# Nanobody contacts with a Roseiflexus Mrr domain protein

The starting design was a 114-residue nanobody (VHH), set against a site of helices and strands on a type IV restriction endonuclease Mrr domain-containing protein from Roseiflexus. All structures and effects on binding described here were computed, and none has been tested experimentally.

Target sequence: MVKRSKPPDFERMAREAGYRITGIEQLRSNRWLLTLSDGNGRTVLVLAQARSLIGSADVQDLWELVRLRNPATGILLALDGSFSPTAHHTCAELRDQRLHLCTSLPSAAISAVEQSSANGAFASSR

Starting nanobody: QVQLVESGGGLVQAGGSLRLSCAASGSISNANRVGWYRQAPGKQRELVAAILGESLIVYADSVKGRFTLSRDNAKNTVYLQMNSLKPEDTAVYYCNVHSDEEYWGQGTQVTVSS

Residues are numbered sequentially along each chain, without an antibody numbering scheme. On the helical side, binder Arg33 (CDR1) formed a salt bridge with target Asp61, and binder His98 (CDR3) hydrogen-bonded to the same residue. Framework Tyr37 and Leu47 met target Glu64, while Leu52 and Val58 of CDR2 rested on target Leu65 and Leu68, respectively.

On the strand side, the backbone of binder Ser29, Ala31 and Gly53 hydrogen-bonded to target Arg28, which also lay near the like charge of binder Arg71. Binder Glu54 formed a salt bridge with Arg28 and a backbone hydrogen bond with target Leu27. Each variant was made from the running best and compared with it.

## Around target Asp61

The first variant carried R33L. It was predicted to hurt binding greatly. Binder Arg33 had paired with target Asp61 and hydrogen-bonded to the backbone of target Ala57. Leucine can do neither, which probably explains why no reliable complex emerged.

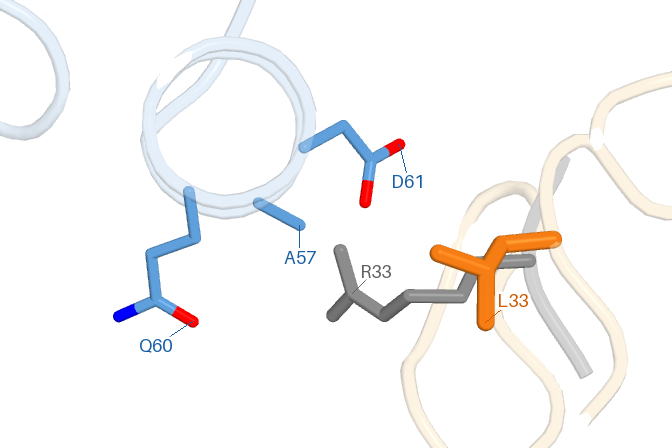
R33L near target Ala57, Gln60 and Asp61, with the old side chain in gray, the new one in orange and target residues in blue. In every panel, a dashed line is a polar contact in that particular model; the text counts only contacts that most of the models share.

Predicted affinity after H98R was sharply reduced. Binder His98 had lain against target Ala57 and Asp58 while hydrogen-bonding to Asp61, and the variant could not be placed with confidence. Although a positive charge might seem suited to these aspartates, arginine may have been too long, or too close to binder Arg33.

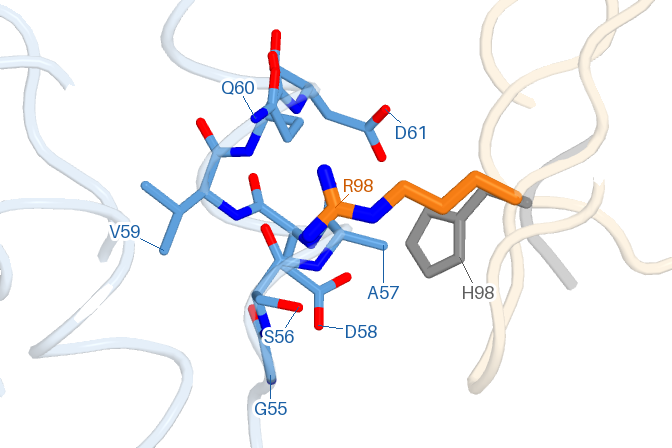
H98R laid onto the earlier design's pose, near target Ala57, Asp58 and Asp61.

In this binder, S55K+H98K was predicted to reduce binding severely. Ser55 of CDR2 had only grazed target Glu25, so the loss of the His98 contacts was the likelier cause, although the edits were not separated. As with arginine, a long cation at position 98 came with an uncertain pose.

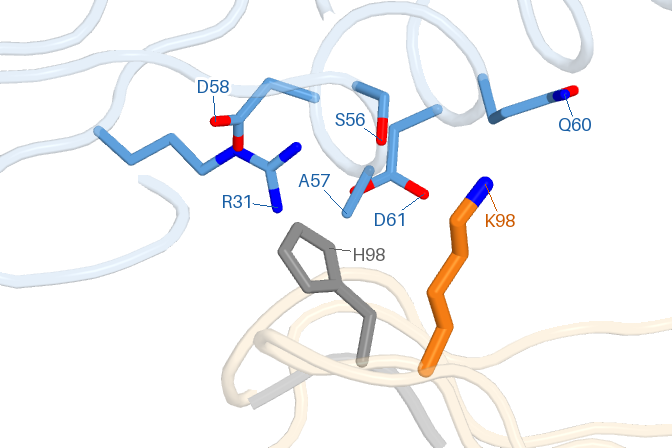
H98K near target Ala57, Asp58 and Asp61.

## The CDR1 and CDR2 face

The next variant combined S29P+N30D+L52V. It was predicted to hurt binding greatly. Binder Ser29 had made a backbone hydrogen bond to target Arg28, Asn30 had brushed that arginine, and Leu52 had rested on target Leu65. Proline restricts the backbone and valine shortens the hydrophobic reach, but with no dependable pose, no single edit could be blamed.

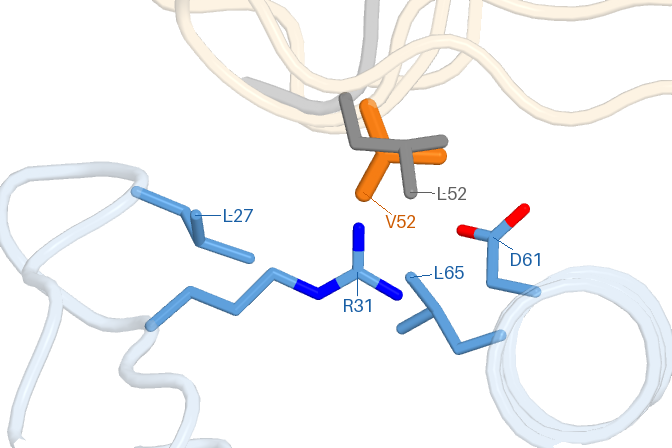
L52V near target Leu27, Asp61 and Leu65.

Modelled affinity after V58Y was reduced. Binder Val58 had contacted target Leu68, whereas tyrosine spread across Leu65, Leu68 and Arg69. The broader contact did not explain the loss, though a large ring with a polar tip may have fitted this leucine patch poorly. The starting design remained the running best.

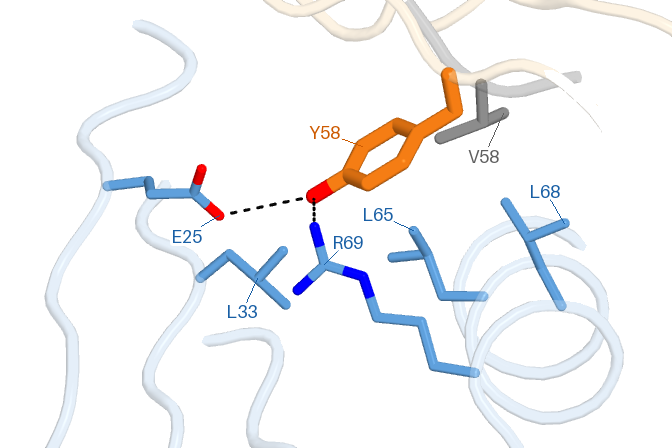
V58Y near target Leu65, Leu68 and Arg69.

In this binder, N30S+L52F was predicted to boost binding. Binder Ser30 made a backbone hydrogen bond to target Arg28, which asparagine had hardly reached. Phe52 kept the contact with target Leu65 and extended to Asp61, plausibly covering more of the helix with its flat ring. Either edit could have contributed, and both entered the running best.

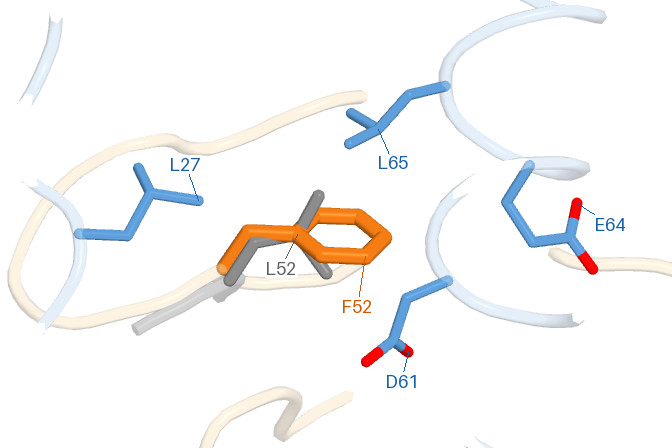
L52F near target Asp61, Glu64 and Leu65.

## CDR3 and the neighboring loops

The following variant introduced S99I. It was predicted to help binding and was carried forward. Neither serine nor isoleucine at this CDR3 position touched the target consistently. Elsewhere, binder Gly53 lost its hydrogen bond to target Arg28, and binder Arg71 was no longer close to that arginine. Relief of charge repulsion may have helped, but any such effect was indirect.

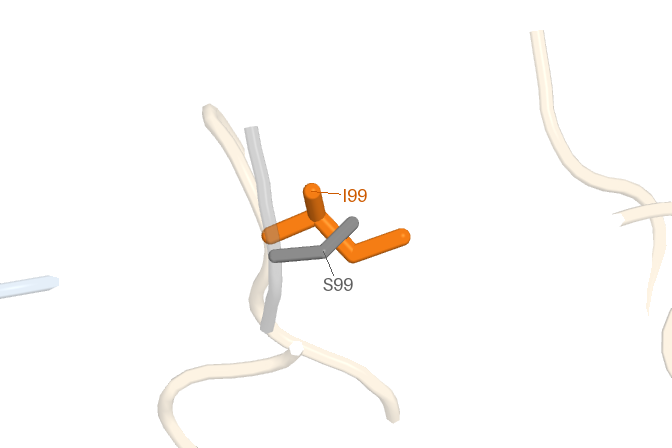
S99I, with no target residue close enough to be drawn.

Computed affinity after N32L+V58I was reduced. Binder Asn32 had lain against target Arg31, and leucine touched both Arg31 and Arg28. Ile58 met target Leu68 just as valine had. The Gly53 hydrogen bond returned, and so did the potentially repulsive approach of binder Arg71 to target Arg28.

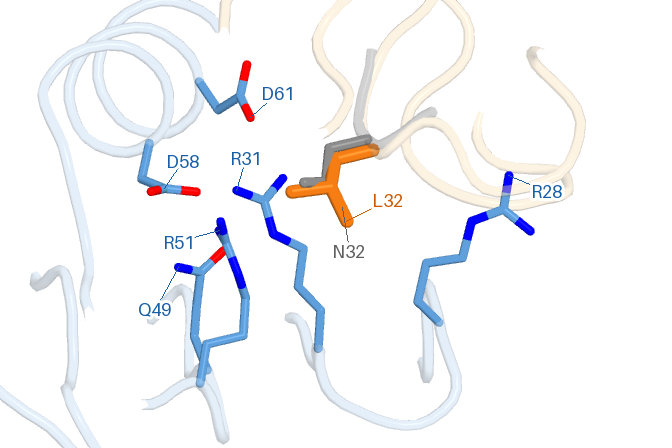
N32L near target Arg28, Arg31, Asp58 and Asp61.

In this binder, H98L was predicted to reduce binding substantially. Leucine kept the contact with target Ala57 but lost the packing on Asp58 and the hydrogen bond to Asp61. In this background, nothing appeared to make up for the histidine's contacts with the aspartates.

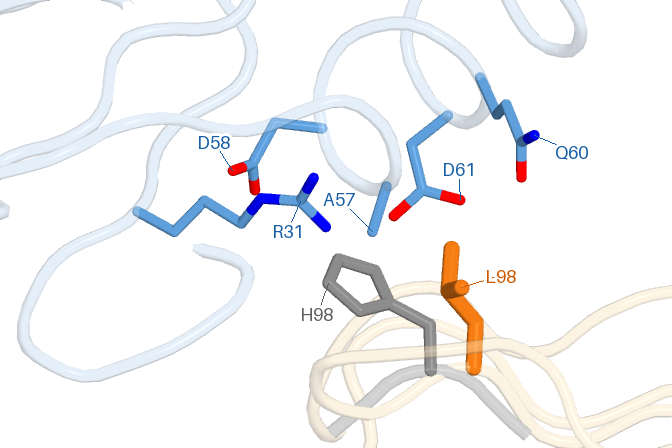
H98L near target Ala57, Asp58 and Asp61.

Another variant carried A31V. It was predicted to leave binding about the same. Both alanine and valine at this CDR1 position only skimmed target Arg28, so the added bulk apparently had little to press against. Binder Ser30 gained a hydrogen bond to Arg28 and Asn32 gained packing on it, without evident benefit. The running best remained N30S+L52F+S99I.

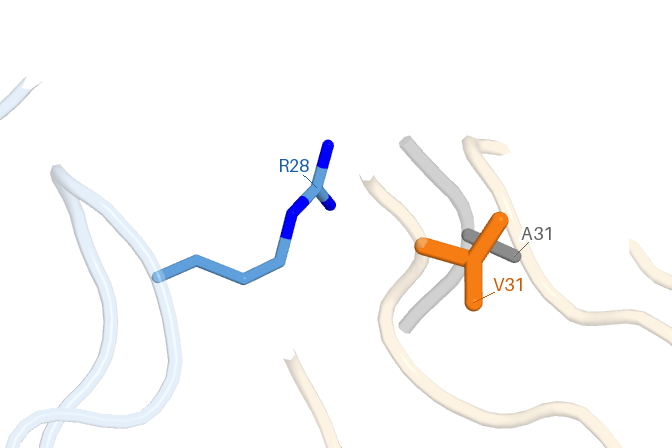
A31V beside target Arg28.

## Loops near target Arg28 and Arg31

Predicted affinity after S29T+R33P+V58L was sharply reduced. The edits replaced binder residues that had engaged target Arg28, Asp61 and Leu68, respectively, and the modelling found no convincing pose. Proline removed the Arg33 salt bridge and constrained CDR1, making it the leading suspect in light of R33L, though it was not tested alone.

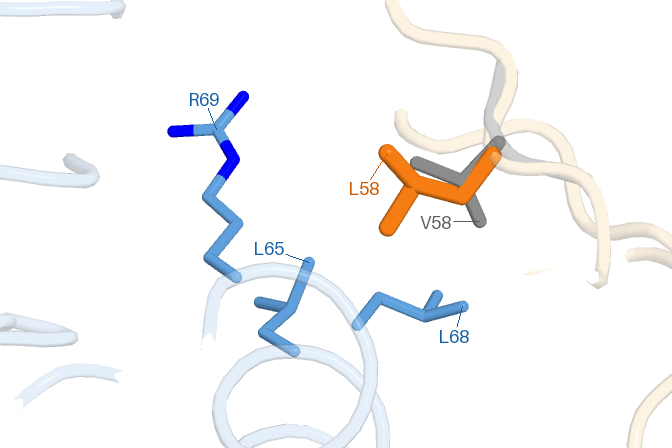
V58L laid onto the earlier design's pose, near target Leu65, Leu68 and Arg69.

In this binder, S30Y+F52Y+G53S was predicted to reduce binding. Binder Tyr30 lost the backbone hydrogen bond to target Arg28, while Tyr52 covered Asp61 and Leu65 as phenylalanine had. Ser53 gained a hydrogen bond to target Glu25 and packing on Leu27, and Asn32 gained a backbone bond to target Arg31. However, binder Glu54 lost its backbone pairing with Leu27, and the new bonds may not have repaid the losses.

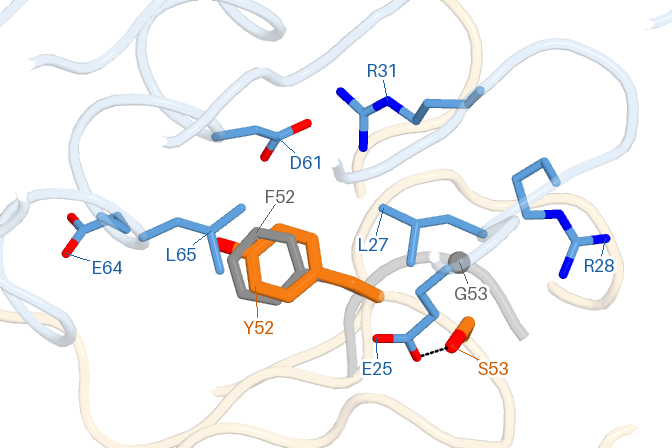
F52Y+G53S near target Glu25, Leu27, Asp61 and Leu65.

A further variant combined N32R+G53H+Y59I. It was predicted to hurt binding greatly. Binder Asn32 had contacted target Arg31, Gly53 had just reached Leu27 and Arg28, and Tyr59 had grazed Leu68. No trustworthy pose was obtained. A new positive charge among target arginines, or a ring in place of glycine, could have been responsible.

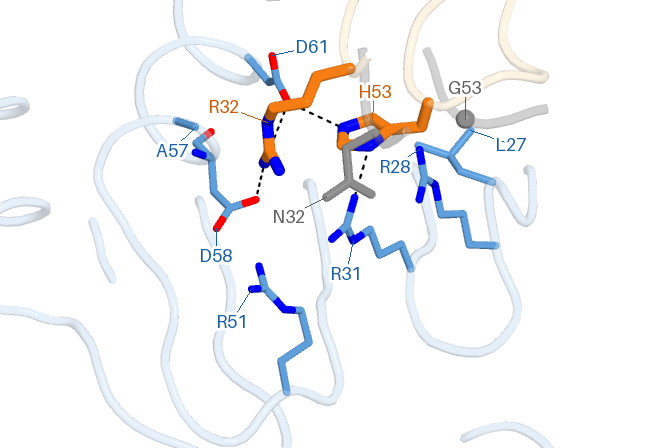
N32R+G53H near target Leu27, Arg28, Arg31 and Arg51.

Modelled affinity after N32L alone was reduced. Binder Leu32 again added target Arg28 to its contact with Arg31, and binder Gly53 and Arg71 both returned to Arg28. This reproduced the pattern of N32L+V58I and showed that N32L was sufficient for a predicted loss while His98 was present.

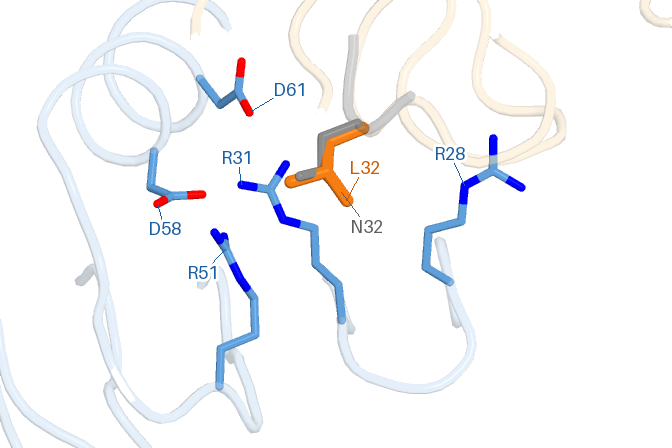
N32L near target Arg28, Arg31 and Arg51.

## Along the target helices

In this binder, N32L+V58I+H98L was predicted to boost binding, and it became the running best. Binder Leu32 now lay against target Arg31, Ala57 and Asp58. Leu98 packed on Ala57 and Asp61, giving up the histidine's hydrogen bond, and Ile58 stayed on Leu68. Binder Arg33 and Phe52 gained contact with target Glu64, while framework Leu47 moved from Glu64 to Leu68.

Adding H98L thus turned the unfavorable N32L+V58I into a predicted gain, even though H98L alone had been costly. The leucines probably worked together, with Leu32 taking over the contact with target Asp58 that His98 had supplied. Whether Ile58 was needed remained unresolved.

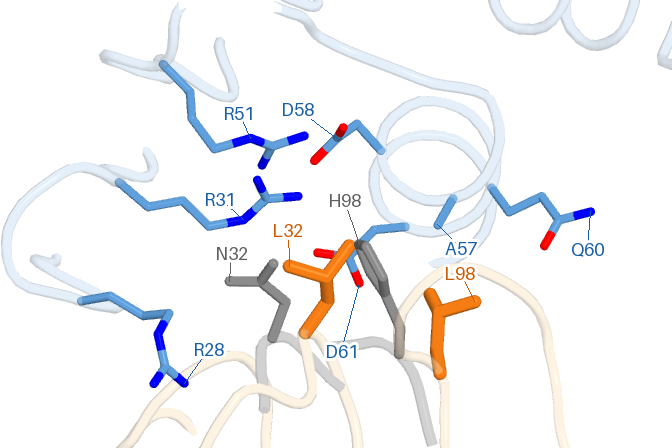
N32L+H98L near target Arg31, Ala57, Asp58 and Asp61.

The next variant carried S30N+F52L+E54D. It was predicted to hurt binding. Binder Asn30 gained a backbone hydrogen bond to target Arg28, but Leu52 lost the phenylalanine's contacts with Glu64 and Leu68. The shorter Asp54 kept the backbone pairing with target Leu27 while losing the glutamate's salt bridge to Arg4 and its packing on Arg28.

The pose also shifted. Binder Leu32 left target Ala57 and Asp58 for Arg28 and Arg51 and made a backbone bond to Arg31, and binder Arg33 lost Glu64. Either shortened side chain could have contributed to the decline.

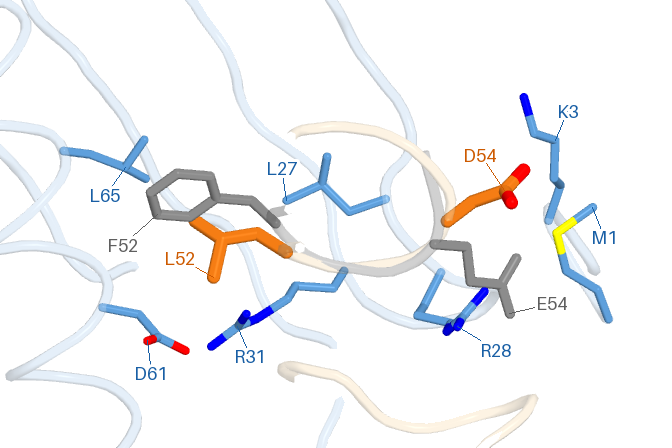
F52L+E54D near target Leu27, Arg28, Asp61 and Leu65.

Computed affinity after L32F+G53Y+S55D was sharply reduced. Binder Leu32 had fitted against target Arg31, Ala57 and Asp58, while Gly53 and Ser55 had only brushed the strand from Gln26 to Arg28. The variant had no well-defined pose. The added rings may have crowded the interface, but their effects could not be separated from that of the new charge.

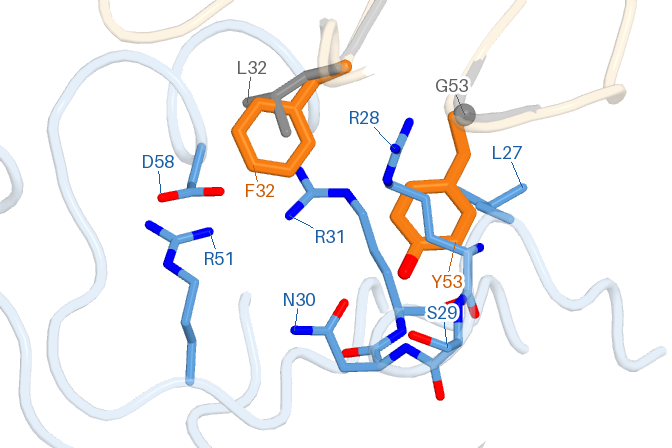
L32F+G53Y laid onto the earlier design's pose, near target Leu27, Arg28, Arg31 and Asp58.

In this binder, F52L+E101D was predicted to reduce binding. Binder Phe52 had spanned target Asp61, Glu64, Leu65 and Leu68, whereas leucine reached only Leu65. Asp101 in CDR3 lost the glutamate's marginal contact with target Ala57. The pose shifted, with the same changes at binder Leu32 and Arg33 as in S30N+F52L+E54D. Because F52L was the shared edit, the ring probably helped hold the binder in position.

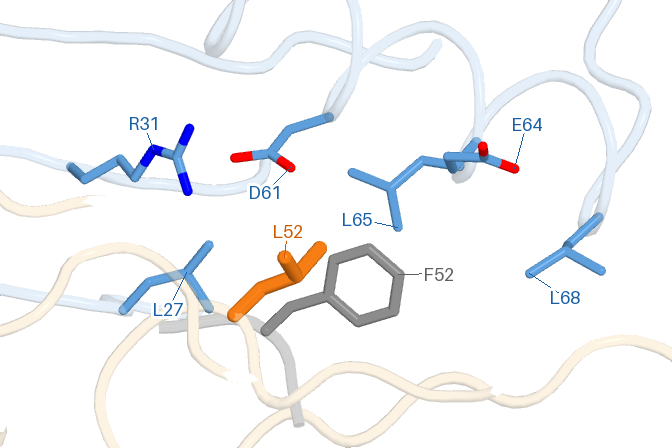
F52L near target Asp61, Glu64, Leu65 and Leu68.

## The resulting design

The best design overall carried N30S+N32L+L52F+V58I+H98L+S99I. It had a confidently modelled interface and was predicted to bind far better than the start.

Final nanobody: QVQLVESGGGLVQAGGSLRLSCAASGSISSALRVGWYRQAPGKQRELVAAIFGESLIIYADSVKGRFTLSRDNAKNTVYLQMNSLKPEDTAVYYCNVLIDEEYWGQGTQVTVSS

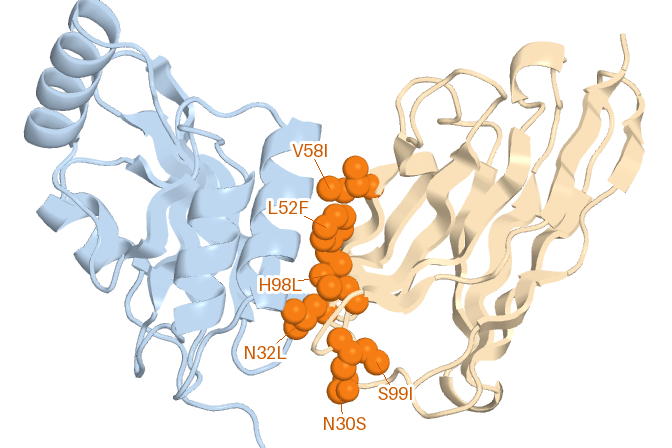
The whole final complex, with the target in pale blue, the binder in pale orange and the side chains that differ from the start as orange spheres.

## What the target wants from a binder

On the target helices, the predictions favored a salt bridge surrounded by nonpolar packing. The binder supplied Arg33 for target Asp61, Tyr37 for a hydrogen bond to Glu64, and a phenylalanine at position 52 reaching from Asp61 to Leu68. Aliphatic side chains at binder positions 47 and 58 covered target Leu68. Leucines at positions 32 and 98 covered the surface around target Ala57, but were favored only together, in a design that also carried Ile58.

On the strands, the favored design kept backbone hydrogen bonds from CDR1 to target Arg28, with a small serine at position 30 and glycine at 53. Binder Glu54 paired with the backbone of target Leu27 and reached Arg4, while Leu56 rested on Glu25 and Leu27. Isoleucine was preferred to serine at binder position 99 despite making no steady contact.

The predictions argued against replacing binder Arg33, placing a long cation at 98, putting tyrosine at 58, or introducing either leucine of the pair without the other. On the weaker evidence of combined edits, they also disfavored shrinking Phe52 or Glu54, adding rings at 53, placing arginine or phenylalanine at 32, and introducing proline into CDR1.